The starting design was a 67-residue minibinder with no well-defined position on its target, a bacterial pyridoxamine 5'-phosphate oxidase family protein (possibly a single domain of it).

Target: MLPEKLLEVLKHEGVVSITTWANNEAHVTNTWNSYLKVDGDDLWVPAAGLTSSENDLKVNNRAIVTLGAREVEGFNGYQGTGFRLECTTSFLTEGEIFDKMYAEYPFINRVLVLHVQSAKQLL

Starting binder: EEPLSLPQAEALFDEMVRLNKEVQRTGSPAAAARRAEIDARLRREMVRRGNPPPPEGSSILFAFTDN

The two are predicted to dock like this:
Amino acid sequence: MLPEKLLEVLKHEGVVSITTWANNEAHVTNTWNSYLKVDGDDLWVPAAGLTSSENDLKVNNRAIVTLGAREVEGFNGYQGTGFRLECTTSFLTEGEIFDKMYAEYPFINRVLVLHVQSAKQLL
Amino acid sequence: EEPLSLPQAEALFDEMVRLNKEVQRTGSPAAAARRAEIDARLRREMVRRGNPPPPEGSSILFAFTDN
């Protein structure tokens, strides 16, 4: 379900922006393309901090995610492309997924799982 | 070098966050140096665990900043 172009973007470094919201207020956190793990239609995000984002997600579990890579060709042959993802979310504090991410990122205390509902190429 | 326990790694991460705020507020070279030292230590622990290091030139803090 995830577009092949998105998977190509994830092979290159770039900034991932994760936006959540509640009570007419938005919060933005960031990560790197290389920190995301792909699992089918899900993306795993190692999480430490993110208190404001987590509080938003307790009110509603939706997130908008943007990311890109300059190395991946976009529309009309231009250098660079990116995506807007609409996701629902889950947090994991234990289990196989958490154990795998904790093994890699020693300071995390949870994993944010992005359940990708739609992926739109922006450029 | 001794492996980091979870409490030790969390404490280092928290100190790095505090130092980052100090650098933003004051430009302190000492705080920046200690922040870089902690970043390097956490990166070495990631490598020790057999995992790829974070992207070259990037800060762990960027990826885990509370918004």

All structures and outcomes here were computed rather than measured, so read every binding effect as a prediction. Each variant made one edit to the binder and was compared with the incumbent, meaning the best design up to that point.

## Variant 1: A9→V

A9→V put a branched side chain in the binder's first helix, where the alanine had no contacts that could be assigned. The prediction for this edit against the target: unfavorable. The binder's placement remained uncertain, so no contact explained the result, although valine generally suits a helix less well than alanine. The starting design stayed the incumbent.

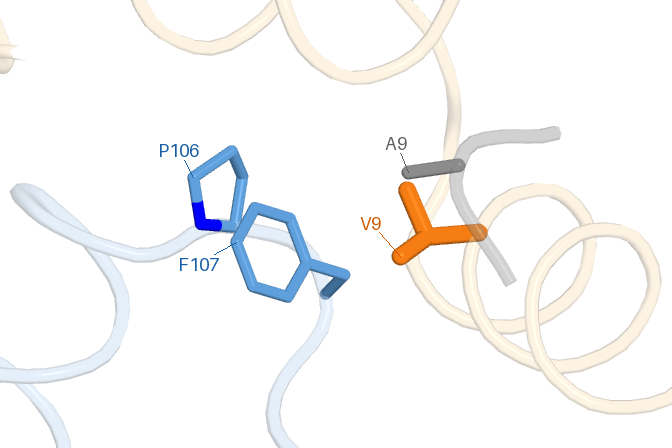
Binder edit A9→V with target P106 and F107, showing the old side chain in gray, the new one in orange and target residues in blue. Each close-up shows one of several predicted models, with close polar atoms joined by dashes; a bond that most other predictions lack is treated as absent in the text.

## Variant 2: E10→R

E10→R reversed a charge in the first helix, replacing a glutamate whose partners were likewise unknown. Adding it was expected to leave binding about the same. The model still could not place the binder reliably, which left no way to judge what the arginine might reach. The edit was not kept.

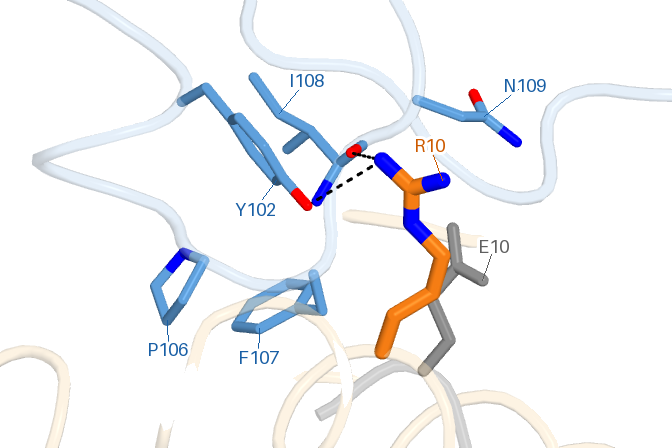
E10→R with target Y102, P106, F107, I108 and N109.

## Variant 3: L6→N

L6→N swapped a hydrophobic first-helix residue, also without assignable contacts, for a polar amide. The predicted effect on binding was positive. The binder now took up a defined position, with N6 hydrogen bonding to the backbone of target Y102 and resting against target Y102 and P106. Leucine's side chain cannot make that directional bond, which plausibly helped locate the helix. This variant became the incumbent.

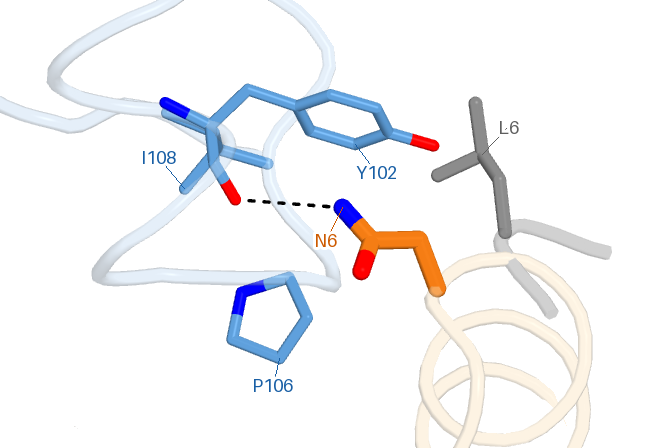
L6→N with target Y102, P106 and I108.

## Variant 4: R49→K

R49→K kept a positive charge in the second helix, where the arginine had hydrogen bonded to the backbone of target A103 and lain against target E104 and P106. The modelled verdict: unfavorable. Lysine retained only the E104 contact, and new contacts from binder N6, A9 and E10 did not compensate. Charge alone seemed insufficient without the reach and bonding geometry of arginine's guanidinium group. R49 stayed.

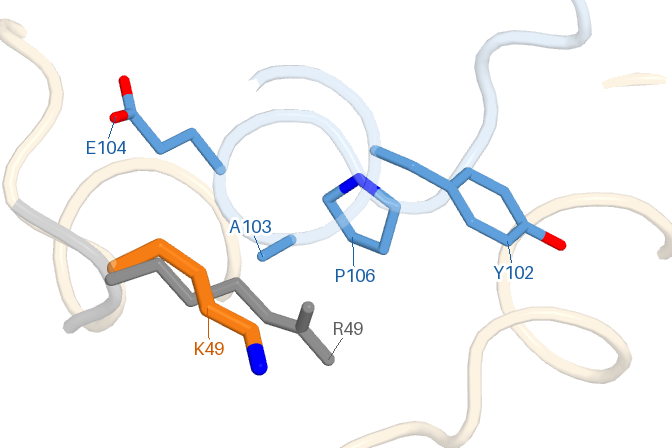
R49→K with target A103, E104 and P106.

## Variant 5: R49→Y

R49→Y put an aromatic ring in place of the same arginine, the partner of target A103, E104 and P106. Adding it was predicted to weaken binding. Tyrosine only grazed A103, and binder F64 lost touch with target A48. The first helix gained the same contacts as with lysine, but a rigid ring apparently could not reproduce arginine's backbone bond or its fit. The edit was dropped.

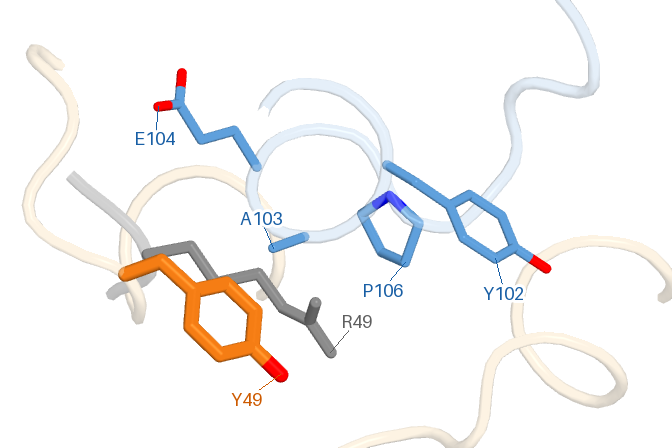
R49→Y with target A103, E104 and P106.

## Variant 6: N6→K

N6→K introduced a long, positive side chain where asparagine had bonded to the backbone of target Y102 and touched target P106. The computed effect was negative. Lysine still leaned on Y102 but lost both that bond and P106, while binder E10 also let go of Y102. These losses probably outweighed the new contacts of binder A9, L42 and E45. N6 was retained.

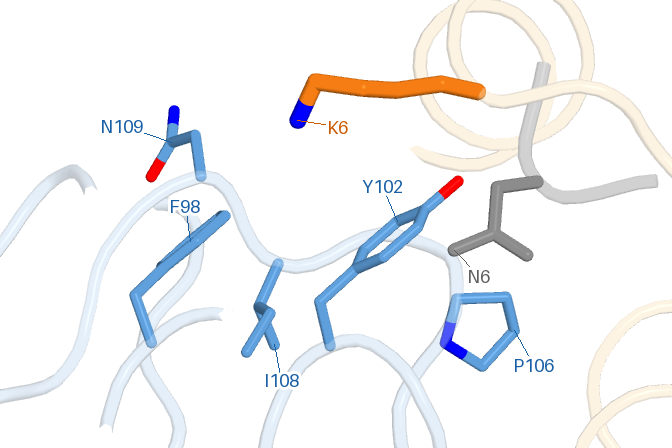
N6→K with target F98, Y102 and P106.

## Variant 7: N6→R

N6→R offered more hydrogen bond donors at the position that met target Y102 and P106. For this target, the prediction was unfavorable. The binder no longer had a reliable placement, so there were no new contacts to interpret. Arginine may simply have been too long for a bond made at asparagine's distance. The incumbent stood.

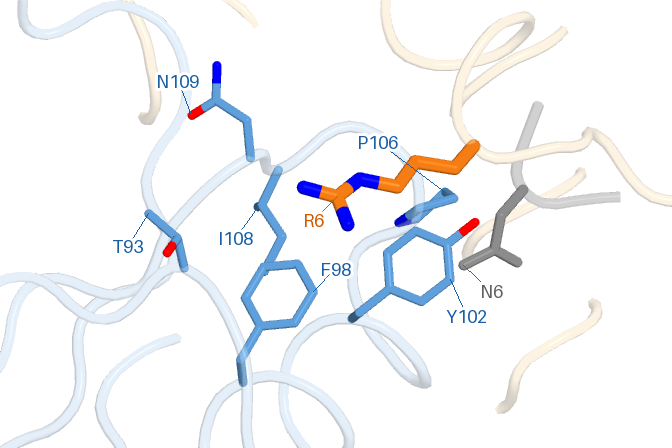
N6→R with target F98, Y102, P106 and I108.

## Variant 8: M46→F

M46→F replaced a second-helix methionine nestled against three target aromatics, Y35, Y105 and F107. Adding the ring was expected to make binding weaker. Phenylalanine touched the same three residues, but binder F64 lost target Y105 and binder R49 lost target E104. Flexible methionine may have filled this space with less disturbance to its neighbours, and it was kept.

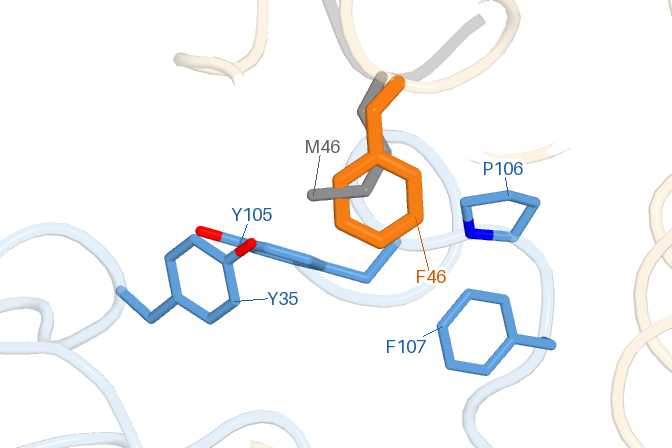
M46→F with target Y35, Y105 and F107.

## Variant 9: N67→T

N67→T altered the binder's C-terminal residue, which had hydrogen bonded to the backbone of target V28, to target S53 and, through its own backbone, to target S52. The predicted effect was neutral. Threonine kept the V28 bond and settled against that residue, but gave up both serines. A new bond from the backbone of binder T65 to target T29 may have helped balance the trade. The edit was not carried forward.

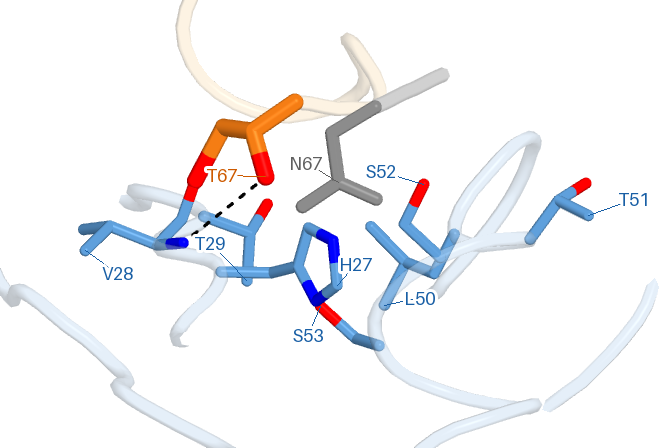
N67→T with target V28, T29, S52 and S53.

## Variant 10: E10→A

E10→A removed a carboxylate that, in the incumbent, lay against target Y102 and hydrogen bonded to it. The computed result: essentially no effect. Alanine only brushed target P106 and F107, and binder N67 gained a bond to the backbone of target S53. The glutamate apparently contributed little overall. Binder P52 also parted from target S34, as in several poorer variants, so that loss alone was unlikely to explain them. The incumbent was unchanged.

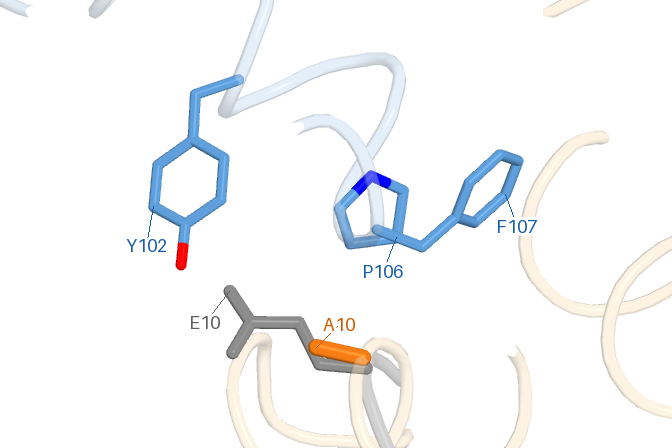
E10→A with target Y102, P106 and F107.

## Variant 11: N6→P

N6→P put a cyclic residue in place of the asparagine that engaged target Y102 and P106. Adding proline was predicted to make binding much weaker, and the binder lost its defined position. Proline has no donor for the Y102 backbone, and its restricted geometry may also have altered the start of the first helix. N6 stayed.

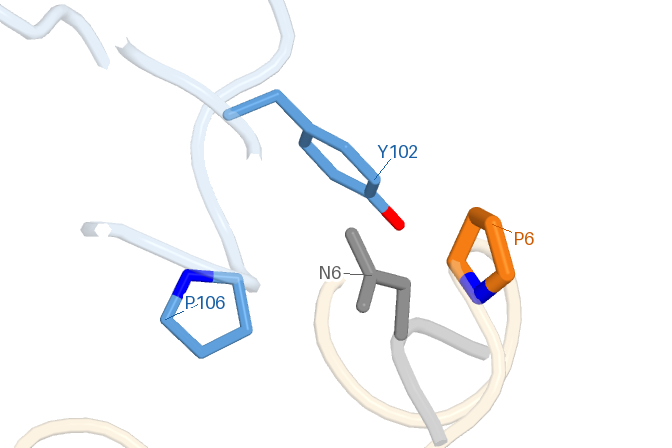
N6→P with target Y102 and P106.

## Variant 12: N6→E

N6→E exchanged the amide beside target Y102 and P106 for a longer, acidic side chain. The modelled effect was negative, and the edit was discarded. Glutamate still touched both residues but made no bond to the Y102 backbone. With nothing else changing at the interface, this was the clearest suggestion that the bond mattered: an amide can donate to a backbone carbonyl, whereas a carboxylate cannot.

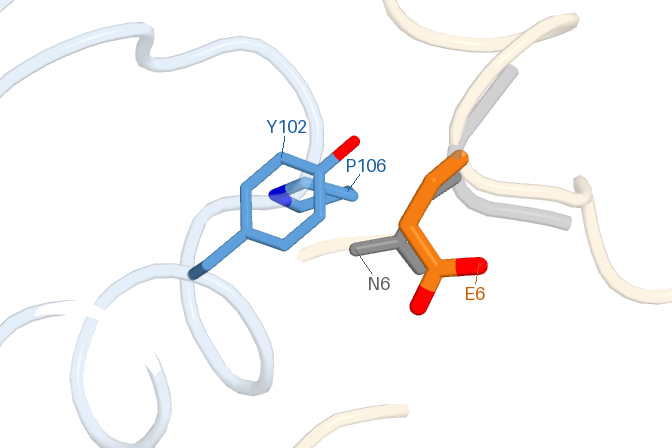
N6→E with target Y102 and P106.

## Variant 13: N51→F

N51→F enlarged a residue in the loop after the second helix. The asparagine had bonded to the backbone of target E104 and sat against target E104 and Y105. The predicted outcome: unfavorable. Phenylalanine touched only E104, without the bond, and binder R49 lost its own E104 contact. Either bulk or the missing bond could have been responsible, and this variant could not separate them. It was set aside.

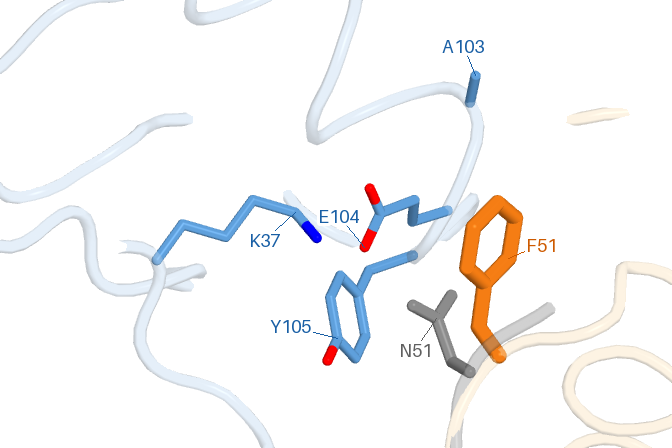
N51→F with target K37, E104 and Y105.

## Variant 14: F64→V

F64→V shrank a third-helix residue surrounded by target Y35, P46, A48, Y105, F107 and I108. Making this edit was expected to weaken binding. Valine still reached Y35, P46 and F107, and formed a backbone-to-backbone bond with A48, but fell short of Y105 and I108. This largely hydrophobic pocket probably needed the ring's volume. F64 remained.

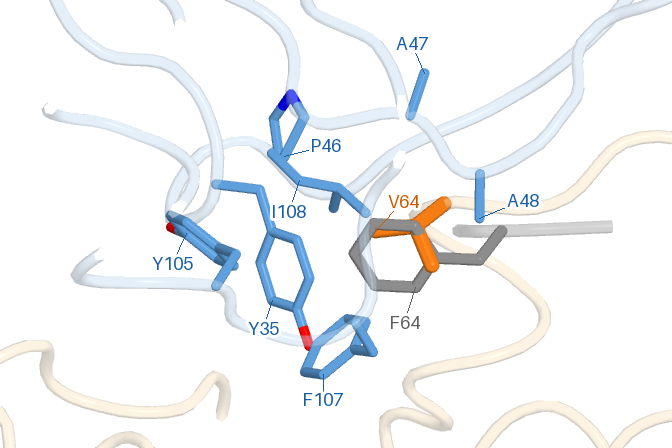
F64→V with target Y35, P46, A48, Y105, F107 and I108.

## Variant 15: A63→L

A63→L added bulk next door, where alanine rested on target T31 and Y35. The effect on predicted binding was negative. Leucine found no additional partners, and the surrounding contacts shifted: binder S58 and S59 picked up target W32 while binder P55 lost it. That suggested a snug site in which a larger side chain nudged the nearby chain aside. Alanine was kept.

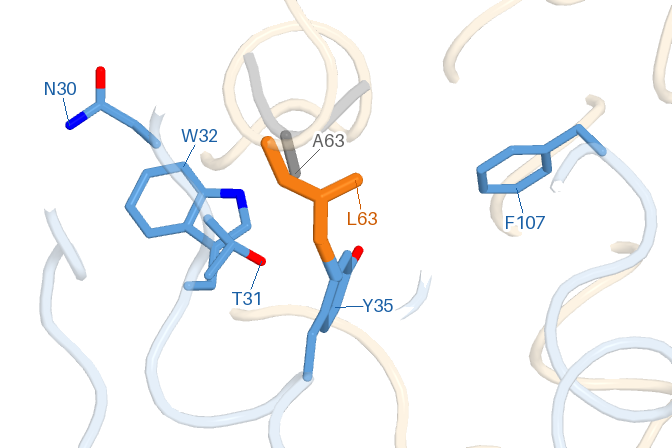
A63→L with target T31, W32 and Y35.

## Variant 16: E10→R alongside N6

E10→R was now made in the binder carrying N6, where the glutamate touched and hydrogen bonded to target Y102. The prediction in this setting: favorable. Arginine lay against target F107 and bonded to its backbone, while binder D66 gained a bond to the backbone of target L50.

Since alanine had been neutral here, the benefit probably came from what arginine added more than from removing the acid. The same edit had made no clear difference in the starting design, perhaps because N6 was needed to position the helix. The binder with N6 and R10 became the incumbent.

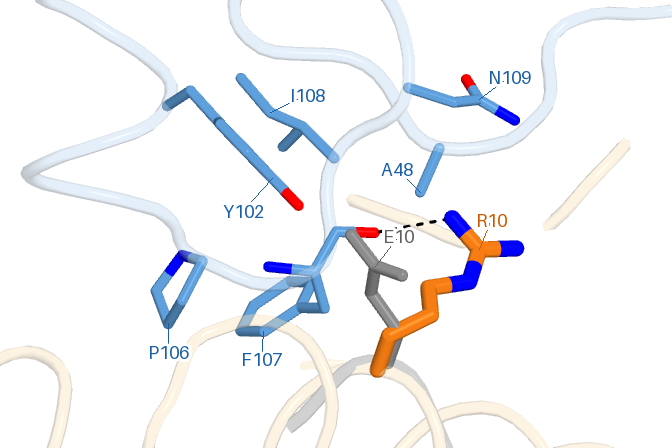
E10→R with target Y102, F107 and N109.

## Variant 17: D66→Y

D66→Y replaced an aspartate in the binder's tail that touched target G49 and bonded to the backbones of target L50 and T51, as well as to the T51 side chain. Adding tyrosine was predicted to loosen binding. The ring only skimmed those three residues and made none of the bonds. A compact carboxylate can accept several hydrogen bonds from a loop at once, which likely explained the preference. D66 stayed.

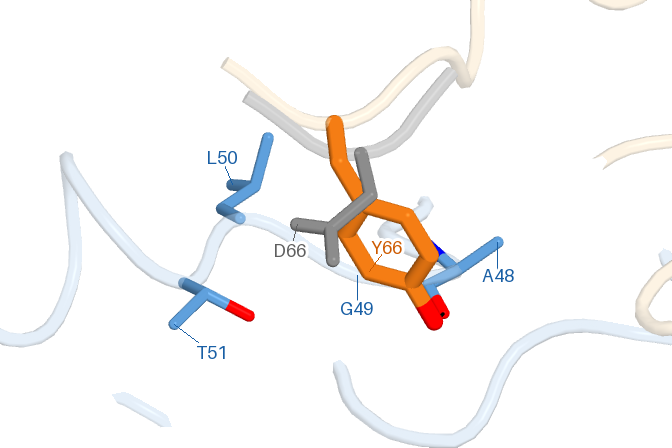
D66→Y with target G49, L50 and T51.

## Variant 18: R49→Y alongside R10

R49→Y was repeated with R10 present. Binder R49 had still been bonded to the backbone of target A103 and in contact with target E104 and P106. The computed effect was strongly negative. Tyrosine kept only E104; binder R10 no longer lay against target F107, and binder F64 lost target A47 and A48. Despite a few gains elsewhere, the disruption seemed to spread to other anchors, which may explain the larger penalty. The incumbent held.

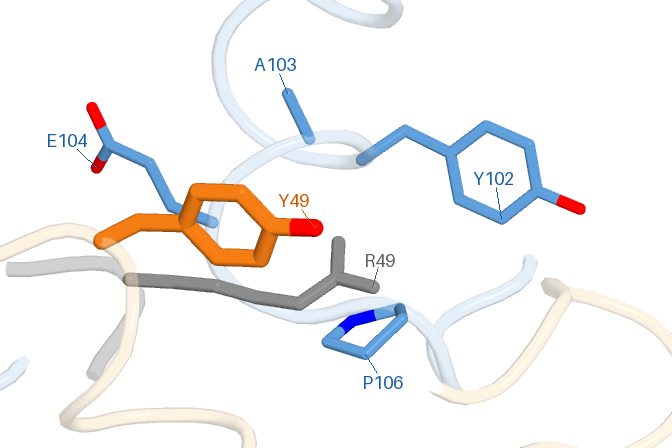
R49→Y with target Y102, A103, E104 and P106.

## Variant 19: N51→A

N51→A trimmed the loop asparagine that sat against target E104 and Y105, bonding to the backbone of the former and, in this incumbent, to the side chain of the latter. The modelled verdict: strongly favorable. Alanine gave up both bonds but stayed in contact with both residues, and binder R49 gained a close fit against target A103.

Phenylalanine had also lacked the bonds and fared worse, although in a binder without R10, so size looked like the deciding factor. A methyl group may have let the loop sit closer without the cost of stripping water from an amide. The contacts alone did not explain so large a gain. The edit was kept.

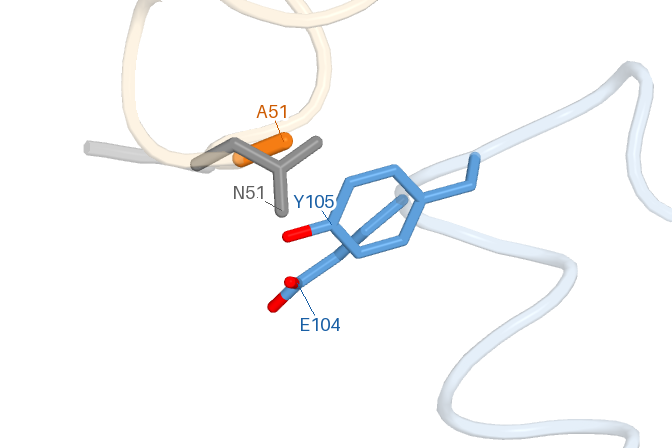
N51→A with target E104 and Y105.

## The best design and what the target favored

The best design combined L6→N, E10→R and N51→A. It ranked far above the start in predicted binding and had a confidently modelled interface.

Final binder: EEPLSNPQARALFDEMVRLNKEVQRTGSPAAAARRAEIDARLRREMVRRGAPPPPEGSSILFAFTDN

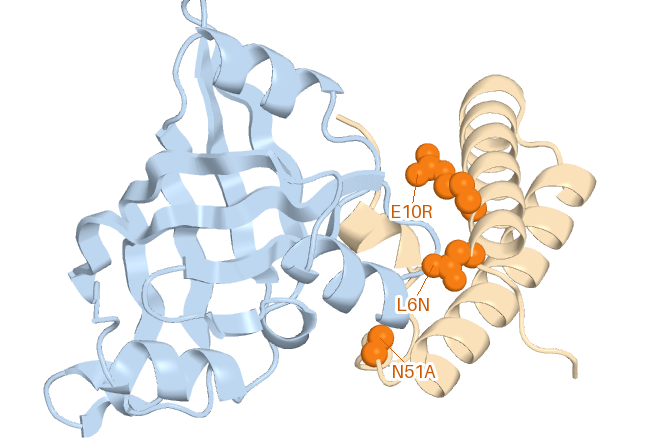
The whole final complex, with the target in pale blue, the binder in pale orange and the side chains changed by L6→N, E10→R and N51→A as orange spheres.

The predictions favored a hydrophobic centre, with a large aromatic at binder position 64 and a flexible methionine at 46, both meeting target Y105 and F107. Binder F13, I60 and F62 added nonpolar contacts, though no variant tested them.

Around that centre, the models preferred polar side chains matched to the target's backbone: a short amide at binder position 6 for target Y102, arginine at 49 for target A103, and aspartate at 66 for target L50 and T51. Arginine at 10 helped once N6 was present, although in the final model it lay against target F107 and N109 without its earlier hydrogen bond. Alanine was preferred at binder positions 51 and 63, while 67 tolerated either asparagine or threonine.

The predictions argued against bulky residues at binder positions 51 and 63, valine at 9 or 64, phenylalanine at 46, tyrosine at 49 or 66, and lysine as a stand-in for R49. They also disfavored every alternative tried for N6, proline most of all. Overall, they favored a binder that filled the aromatic pocket, reached the surrounding backbone with side chains of suitable length, and stayed small beside target E104 and Y105, even at the price of hydrogen bonds.